# Substitutions in an antibody Fv against a Salmonella regulator

The site on this Salmonella regulator protein posed a mixed chemical problem. Aliphatic and aromatic side chains lay beside exposed backbone groups and charges of both signs, so a binder had to cover nonpolar surface while accommodating its polar neighbors.

Target sequence: MGESIITNIISIIRERQSADNAPVKIRDIADAAGLSIYQVRSYLEQLRAVGVLEKVNAGKGAPGLWRLL

Starting Fv: VH: EVQLVQSGAEVKKPGASVKVSCKASGYTSTNYAMHWVRQAPGQGLEWIGGILPIVDIKYYRRKFQGRVTMTADTSTSTVYMELSSLRSEDTAVYYCARQIIRLDDPVRGITYWGQGTLVTVSS VL: DVQVTQSPSSLSASVGDRVTITCRSSQSISDDDDYDFLSWYLHKPGKAPQLLIYDASTRLSGVPDRFSGSGSGTDFTLTISSLQPEDFATYYCLQVYGTPLTFGQGTKVEIK

Backbone model:
């Protein structure tokens, strides 16, 4: 319960964003979380909609990039 | 399925603080965001900020930063919003509102709302 | 910040009328995965706001089918196909594309 998928995703983003000082690729989040791109995108878009994350636009065809606000 | 019950109306003087509580009842997930929204008399709805308790992330609209604090007590299923240095312009009804985050049939909108708490700031 | 502007500010209508409310954002609030980050709420004095539509066009379960939403990008519309007595209220759009989350100014729908 306290170790939810949301907690895991946020930890991954926080750690990598801190290390690289850059937004995080959705594929890197998915790989680290052991989730499909589809599952991760669903959570990320919901977290975006509540104001926790932003999606960094990298253009069409580019991997999605995500940042904690 | 979820009911949000807020603390009662408050009357405050300018410069004081107010702390509004929002307690959830019913079967609830811990995967939620709690928003705070207010409406001043004759005005529209205004988002103040929110909290994602499971990871202790708080995010405030800039105009309220420095004056607002949001906290959660998961043991009592209660979220709090404290607004300090009150002005007459802060007179409003304050709503807590919950958005559930889930993989199955997600809703990208704020589905559960408290009844509102009137805060009156008068000289 | 993303701003959203509603039109009209108010309108008068009769039961049975078709009502259209528009919401325009200061920038596109759609993304390339076909999500439109706009929701519509109904608000009556003394009551809590009520979610009607999210993702621009998806009606929340339990919301009557006379409510419909459309649009993408910057231009969005809420339509009430046949206004009922309980529909006299103030309607708000909300963008959730980016922080801060911002409501439109509201559209008051008044009887007659």
């Amino acid at each position: 319960m306290g170790e939810s998928i949301i907690t895991n995703i946020i930890s991954i983003i926080r750690e990598r964003q801190s290390a690289d000082n850059a937004p995080v690729k959705i594929r890197d989040i998915a790989d680290a979380a052991g989730l499909s791109i589809y599952q991760v995108r669903s959570y990320l878009e919901q977290l975006r909609a509540v104001g926790v994350l932003e999606k960094v636009n990298a253009g069409k065809g580019a991997p999605g990039l995500w940042r904690l606000l | 399925e979820v009911q949000l019950v807020q603390s009662g109306a408050e009357v405050k003087k300018p410069g004081a603080s107010v702390k509004v509580s929002c307690k959830a009842s019913g079967y609830t997930s811990t995967n939620y965001a709690m928003h705070w929204v207010r409406q001043a008399p004759g005005q529209g709805l205004e988002w103040i900020g929110g909290i994602l308790p499971i990871v202790d992330i708080k995010y405030y609209r800039r105009k309220f930063q420095g004056r607002v604090t949001m906290t959660a007590d998961t043991s009592t299923s209660t979220v709090y919003m404290e607004l300090s240095s009150l002005r007459s312009e802060d007179t409003a009804v304050y709503y807590c509102a919950r958005q559930i985050i889930r993989l199955d049939d997600p809703v990208r909108g704020i589905t559960y709302w408290g009844q509102g708490t009137l805060v009156t700031v008068s000289s | 910040d993303v701003q959203v502007t509603q039109s009209p500010s108010s309108l008068s209508a009769s039961v049975g009328d078709r009502v259209t409310i528009t919401c325009r954002s200061s920038q596109s609030i759609s993304d390339d995965d076909d999500y439109d980050f706009l929701s519509w709420y109904l608000h009556k004095p003394g009551k809590a706001p009520q979610l009607l539509i999210y993702d621009a066009s998806t009606r929340l379960s339990g919301v009557p089918d006379r409510f419909s939403g459309s649009g993408s990008g910057t231009d969005f519309t809420l339509t009430i196909s046949s206004l009922q007595p309980e529909d006299f209220a103030t309607y708000y759009c909300l963008q959730v594309y980016g922080t801060p989350l911002t409501f439109g100014q509201g559209t008051k729908v008044e009887i007659k």

All structures and outcomes below were predicted by modelling, and none was checked in the laboratory. Antibody residues are labelled heavy or light and numbered sequentially along each chain. Each round modified the reference, the best design up to that point.

## Round 1: heavy Asn31Asp/light Asp31Tyr

Heavy Asn31Asp/light Asp31Tyr ranked higher than the start and became the reference. In CDR-H1, heavy Asp31 kept the hydrogen bond to target Ser4 and added others to Tyr43 and the backbone of Ile5 and Ile6. Those two residues begin a helix, where free amide groups suit a carboxylate.

In CDR-L1, light Asp31 had formed salt bridges with target Arg48 and Lys55 but sat near Glu45. Tyrosine lay against all three, presumably relieving the repulsion. Either substitution could have supplied the gain.

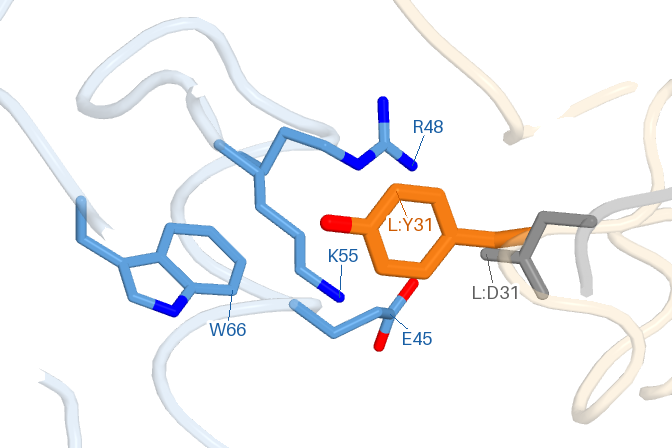
Light Asp31Tyr beside target Glu45, Arg48 and Lys55, with the old side chain gray, the new one orange and target residues blue. Dashes in these pictures mark polar contacts in a single prediction; the discussion ignores those that don't recur across predictions.

## Round 2: heavy Pro106Asp/light Tyr31Asp

With heavy Pro106Asp/light Tyr31Asp, computed binding went down. The CDR-H3 proline had rested on target Gln46, whereas aspartate only grazed Ser42. Light Asp31 regained its salt bridge to target Lys55 but again approached Glu45, as did light Asp33. Lost packing and crowded negative charge may both have contributed.

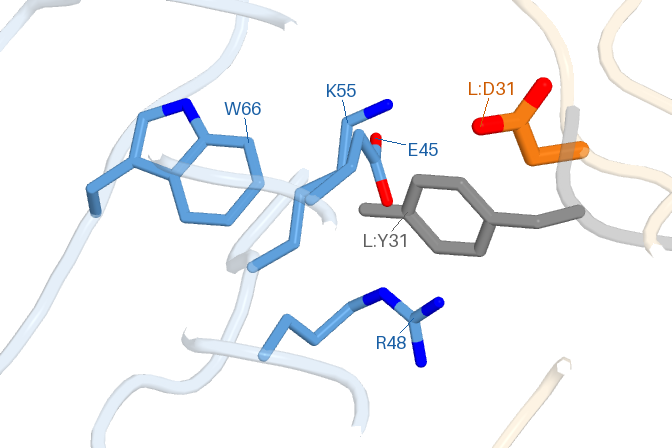
Light Tyr31Asp beside target Glu45, Arg48 and Lys55.

## Round 3: heavy Ile101Tyr

Heavy Ile101Tyr was strongly disfavored by the calculation. This CDR-H3 isoleucine had nestled against target Tyr43, Gln46 and Leu47. The variant could not be placed reliably, suggesting that the space was too tight for a phenol ring.

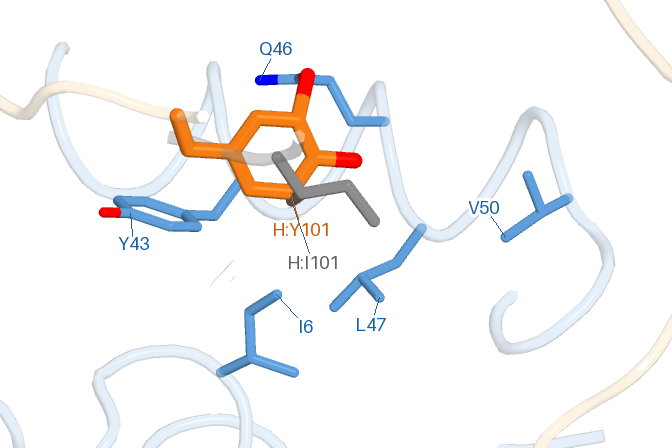
Heavy Ile101Tyr among target Ile6, Tyr43, Gln46, Leu47 and Val50.

## Round 4: heavy Tyr59Trp/Arg108Lys

Heavy Tyr59Trp/Arg108Lys ranked far lower. In CDR-H2, tryptophan extended tyrosine's contact with target Val50 to Gly51 and Val52 and hydrogen-bonded to the Val50 backbone. In CDR-H3, lysine lost arginine's marginal contact with target Ser42. These local changes did not explain so large a drop.

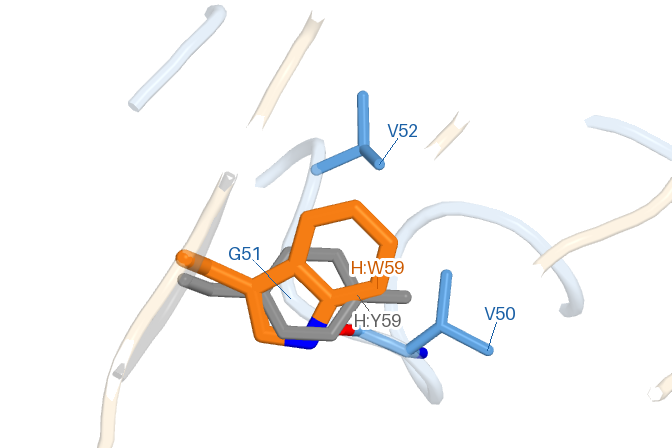
Heavy Tyr59Trp beside target Val50, Gly51 and Val52.

## Round 5: heavy Asp104Ser/Arg108Ile

The CDR-H3 pair heavy Asp104Ser/Arg108Ile was predicted to be harmful. Aspartate had hydrogen-bonded to target Gln39 and arginine had brushed Ser42, but neither replacement held a contact. The shorter side chains probably lacked the reach.

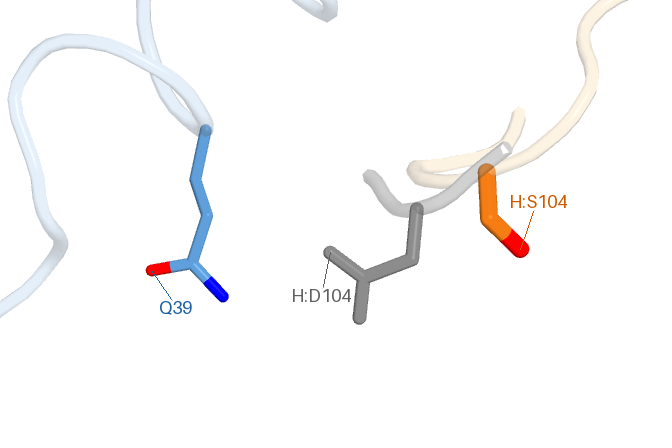
Heavy Asp104Ser near target Gln39.

## Round 6: heavy Arg102Gln/light Tyr31Asp

Computed binding fell sharply with heavy Arg102Gln/light Tyr31Asp. The backbone of heavy residue 102, in CDR-H3, lost its hydrogen bond to target Gln46. Light Asp31 replaced tyrosine's packing with salt bridges to target Arg41 and Lys55, again close to Glu45. The new ion pairs apparently did not offset the losses.

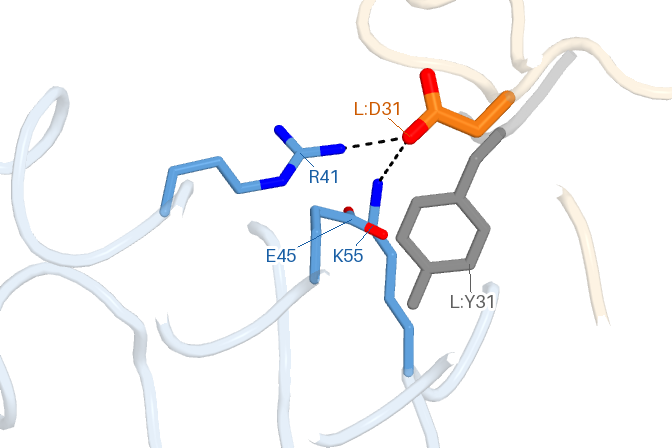
Light Tyr31Asp beside target Arg41, Glu45 and Lys55.

## Round 7: heavy Arg102His/Leu103Asn

Heavy Arg102His/Leu103Asn ranked far below the reference and gave no dependable complex. The arginine's backbone had bonded to target Gln46, while the leucine had touched Ile5, Leu35, Gln39 and Tyr43. A polar amide would plausibly suit that largely nonpolar patch poorly, although histidine may have shared the blame.

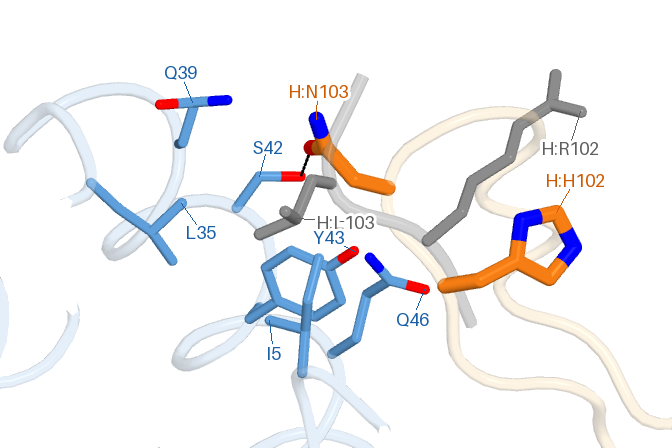
Heavy Arg102His/Leu103Asn with target Ile5, Leu35, Gln39, Tyr43 and Gln46.

## Round 8: heavy Arg102Ala

The calculation disfavored heavy Arg102Ala. The backbone hydrogen bond to target Gln46 survived, but neighboring heavy Ile101 shifted from target Leu47 to Ile6. The arginine side chain may therefore have helped to position the loop.

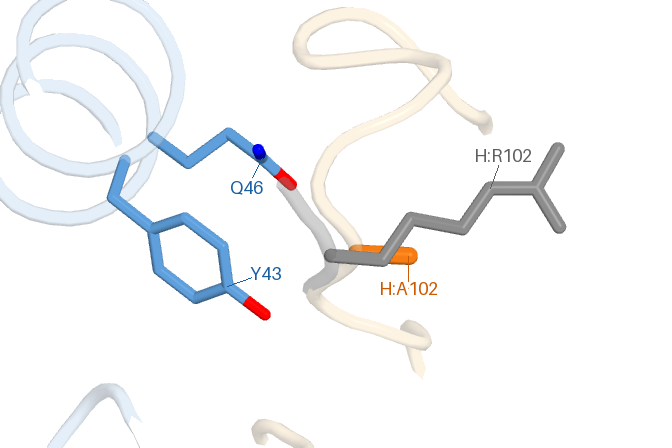
Heavy Arg102Ala near target Tyr43 and Gln46.

## Round 9: heavy Ile101Val/light Tyr97Asp

Heavy Ile101Val/light Tyr97Asp was predicted to be very harmful, and the binding geometry became uncertain. Valine shortened the side chain that had met target Tyr43, Gln46 and Leu47. Aspartate replaced a CDR-L3 aromatic residue whose backbone had bonded to target Arg48. Their effects could not be separated.

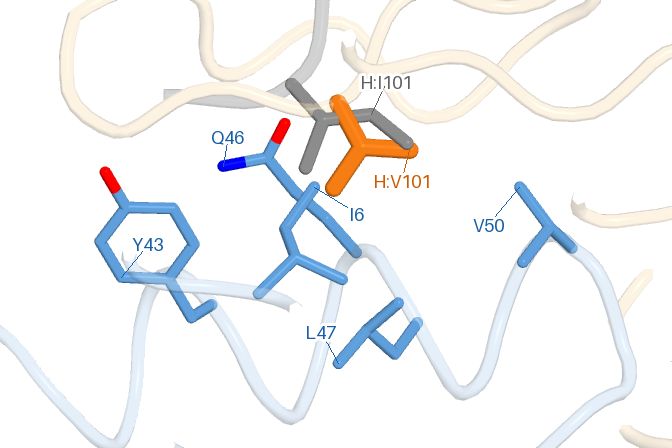
Heavy Ile101Val among target Ile6, Tyr43, Gln46, Leu47 and Val50.

## Round 10: light Thr99Asn

Computed binding went up with light Thr99Asn, which was carried forward. In CDR-L3, threonine had touched target Val50. Asparagine instead hydrogen-bonded to the backbone of target Gly51 and met Leu69, so its longer polar side chain seemed suited to this exposed loop. Elsewhere, heavy Val55 gained a backbone hydrogen bond to target Arg14, while heavy Asp31 lost the bonds added in round 1.

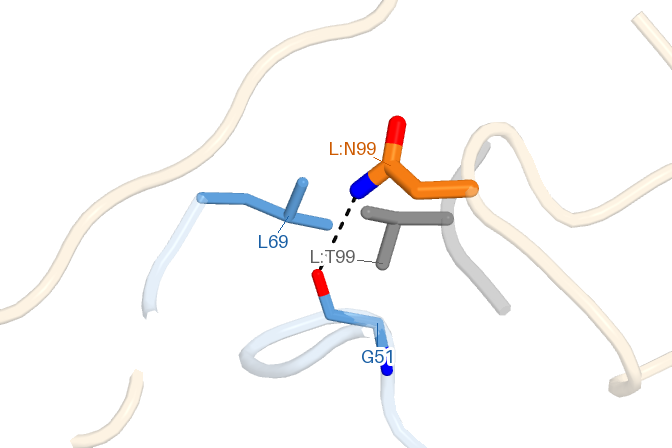
Light Thr99Asn beside target Gly51 and Leu69.

## Round 11: heavy Arg108Leu

Heavy Arg108Leu ranked far lower. Arginine had only skimmed target Glu45, Gln46 and Ala49, and leucine made no lasting contact. The cost might have reflected lost attraction to Glu45 or altered loop support, since several CDR-H2 contacts also disappeared. Lysine's showing in round 4 hinted that charge alone was insufficient.

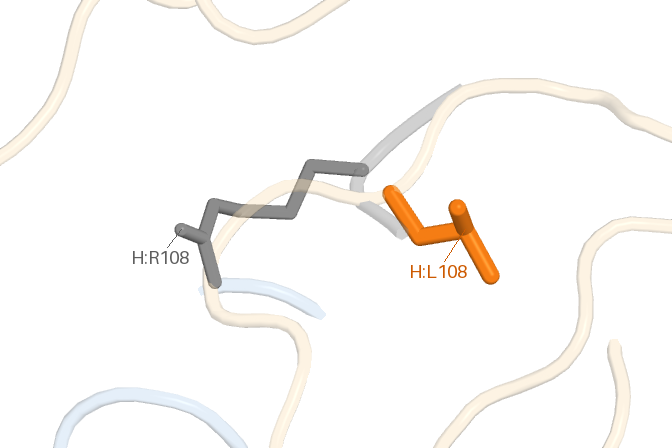
Heavy Arg108Leu, with no target residue near enough to draw.

## Round 12: heavy Ile100Pro/light Pro100Thr

The calculation favored heavy Ile100Pro/light Pro100Thr, and both entered the reference. Before and after, the heavy residue merely grazed target Gln46 and the light residue held no contact. Nearby, heavy Arg108 settled against target Gln46 and light Phe37 against target Ala49. Because proline restricts the backbone, the benefit plausibly came from reshaping one or both CDR3 loops.

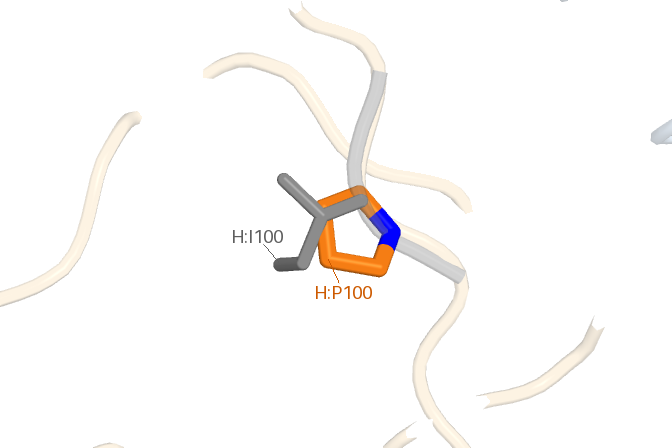
Heavy Ile100Pro, with no target residue within drawing range.

## Round 13: heavy Arg102Gln/light Tyr31Asp

Heavy Arg102Gln/light Tyr31Asp, repeated on the new reference, was predicted to be harmless but offered no gain and was not kept. Unlike in round 6, glutamine preserved the backbone bond to target Gln46, and light residue 31 had no stable contact as either tyrosine or aspartate. The pair's cost evidently depended on its surroundings.

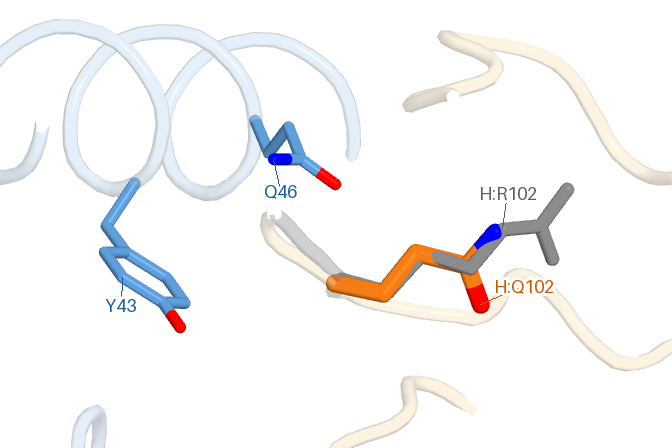
Heavy Arg102Gln near target Tyr43 and Gln46.

## Round 14: heavy Ile101Glu/light Tyr31His

Computed binding dropped steeply with heavy Ile101Glu/light Tyr31His, and no trustworthy placement emerged. The tyrosine had been disengaged, whereas the isoleucine had fitted among target Ile6, Tyr43, Gln46 and Val50. Burying a carboxylate there was the likelier cause.

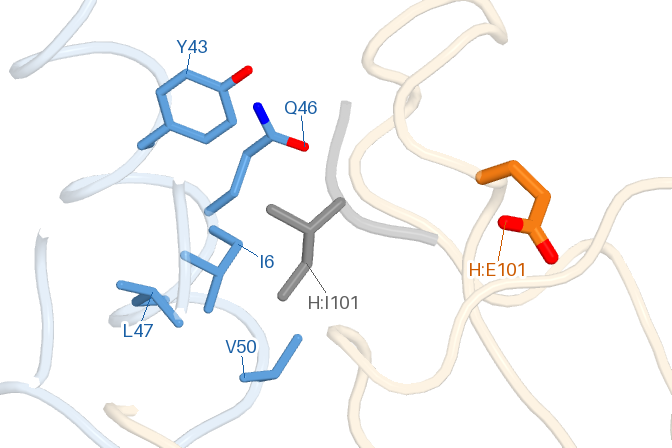
Heavy Ile101Glu overlaid on the reference pose among target Ile6, Tyr43, Gln46 and Val50.

## Round 15: heavy Asp31Trp/Ile101Ala

Heavy Asp31Trp/Ile101Ala was heavily disfavored, leaving the modelled complex unresolved. Tryptophan put bulk where aspartate had bonded to target Ser4 and touched Ile6. Alanine removed most of the side chain that had spanned target Ile6, Tyr43, Gln46 and Val50. Either could have disrupted the fit.

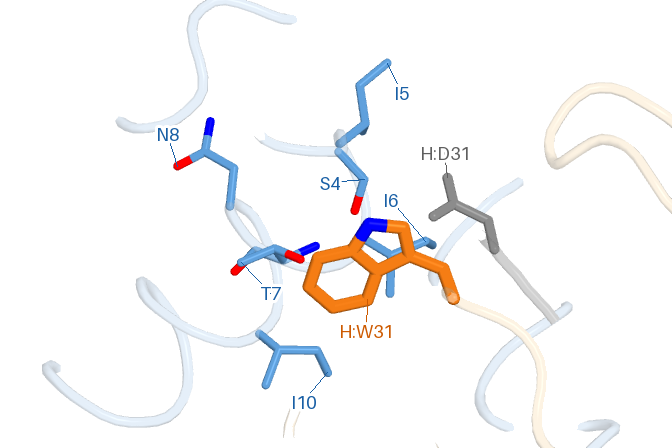
Heavy Asp31Trp overlaid on the reference pose near target Ser4, Ile5 and Ile6.

## Round 16: light Tyr35Ile/Gly98Ile

Light Tyr35Ile/Gly98Ile ranked about level with the reference, which was retained. In CDR-L1, isoleucine met target Glu45 as tyrosine had. In CDR-L3, light Ile98 leaned on target Leu69, which glycine had scarcely reached, but light Asn99 lost that contact, perhaps an even exchange.

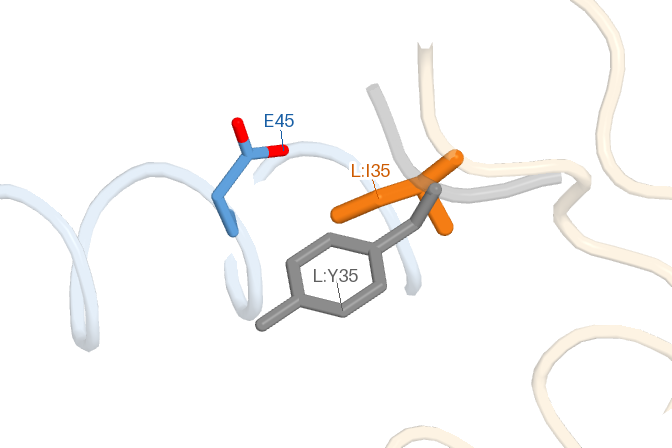
Light Tyr35Ile beside target Glu45.

## Round 17: light Tyr31Asp/Asn99Thr

Light Tyr31Asp/Asn99Thr restored two starting residues and ranked far lower. Threonine kept asparagine's contact with target Leu69. Aspartate, unlike the disengaged tyrosine, bridged to target Arg48 and Lys55 beside Glu45. Its tolerance in round 13 suggested that losing light Asn99 mattered, alone or together with the renewed repulsion.

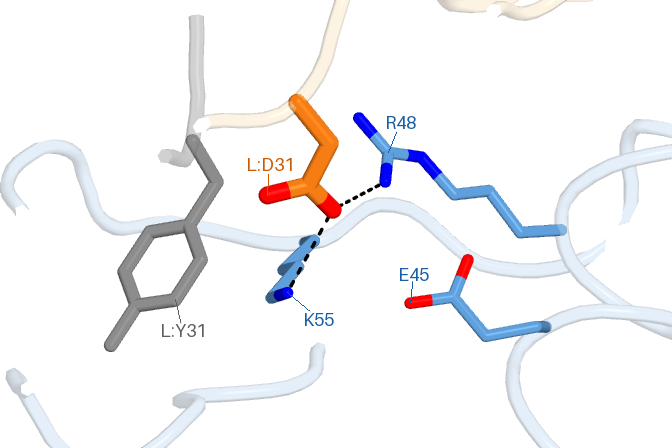
Light Tyr31Asp with target Glu45, Arg48 and Lys55.

## Round 18: light Ile29Leu

Light Ile29Leu left computed binding essentially unchanged and was not adopted. Neither isomer engaged the target steadily from this CDR-L1 position.

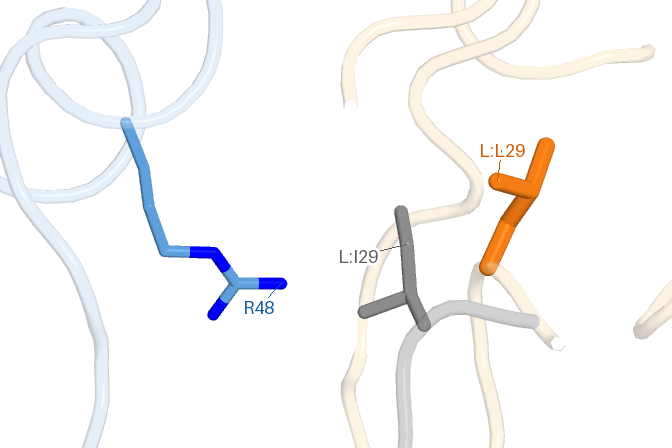
Light Ile29Leu with target Arg48.

## The resulting design and what the predictions favored

The round 12 design was the best overall and ranked far above the start, with a confidently predicted interface. It carried heavy Asn31Asp/Ile100Pro and light Asp31Tyr/Thr99Asn/Pro100Thr.

Final Fv: VH: EVQLVQSGAEVKKPGASVKVSCKASGYTSTDYAMHWVRQAPGQGLEWIGGILPIVDIKYYRRKFQGRVTMTADTSTSTVYMELSSLRSEDTAVYYCARQPIRLDDPVRGITYWGQGTLVTVSS VL: DVQVTQSPSSLSASVGDRVTITCRSSQSISYDDDYDFLSWYLHKPGKAPQLLIYDASTRLSGVPDRFSGSGSGTDFTLTISSLQPEDFATYYCLQVYGNTLTFGQGTKVEIK

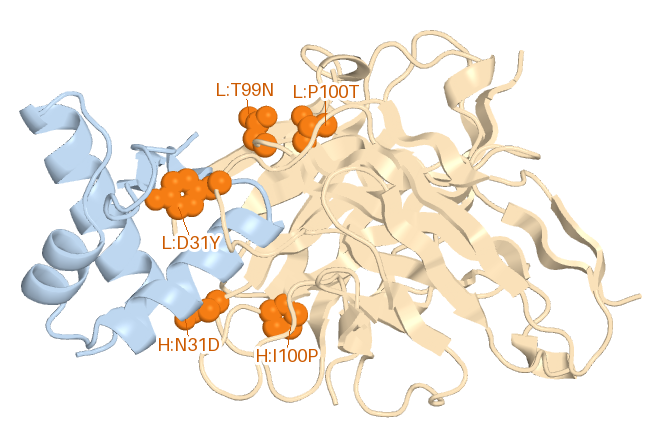
The final complex, with the target pale blue, the binder pale orange and substituted side chains as orange spheres.

The predictions favored an aliphatic center in CDR-H3, with heavy Ile101 among target Ile6, Tyr43, Gln46 and Val50, and heavy Leu103 against target Gln39 and Tyr43. Every variant that replaced heavy Ile101 ranked far lower, although only tyrosine was tried alone. Around target Gln46, they favored heavy Arg108, a backbone hydrogen bond from heavy residue 102 and, on evidence from paired substitutions, prolines at heavy 100 and 106.

At the rim, the preferred designs had small polar side chains, with heavy Asp31 at target Ser4 and light Asn99 near target Leu69, while aromatic heavy Tyr59 covered target Val50 to Val52. The calculations argued against changing the size or charge of heavy residue 101 and against making heavy 108 aliphatic. More tentatively, they disfavored an acid at light 31 when it approached target Glu45, even where it formed salt bridges.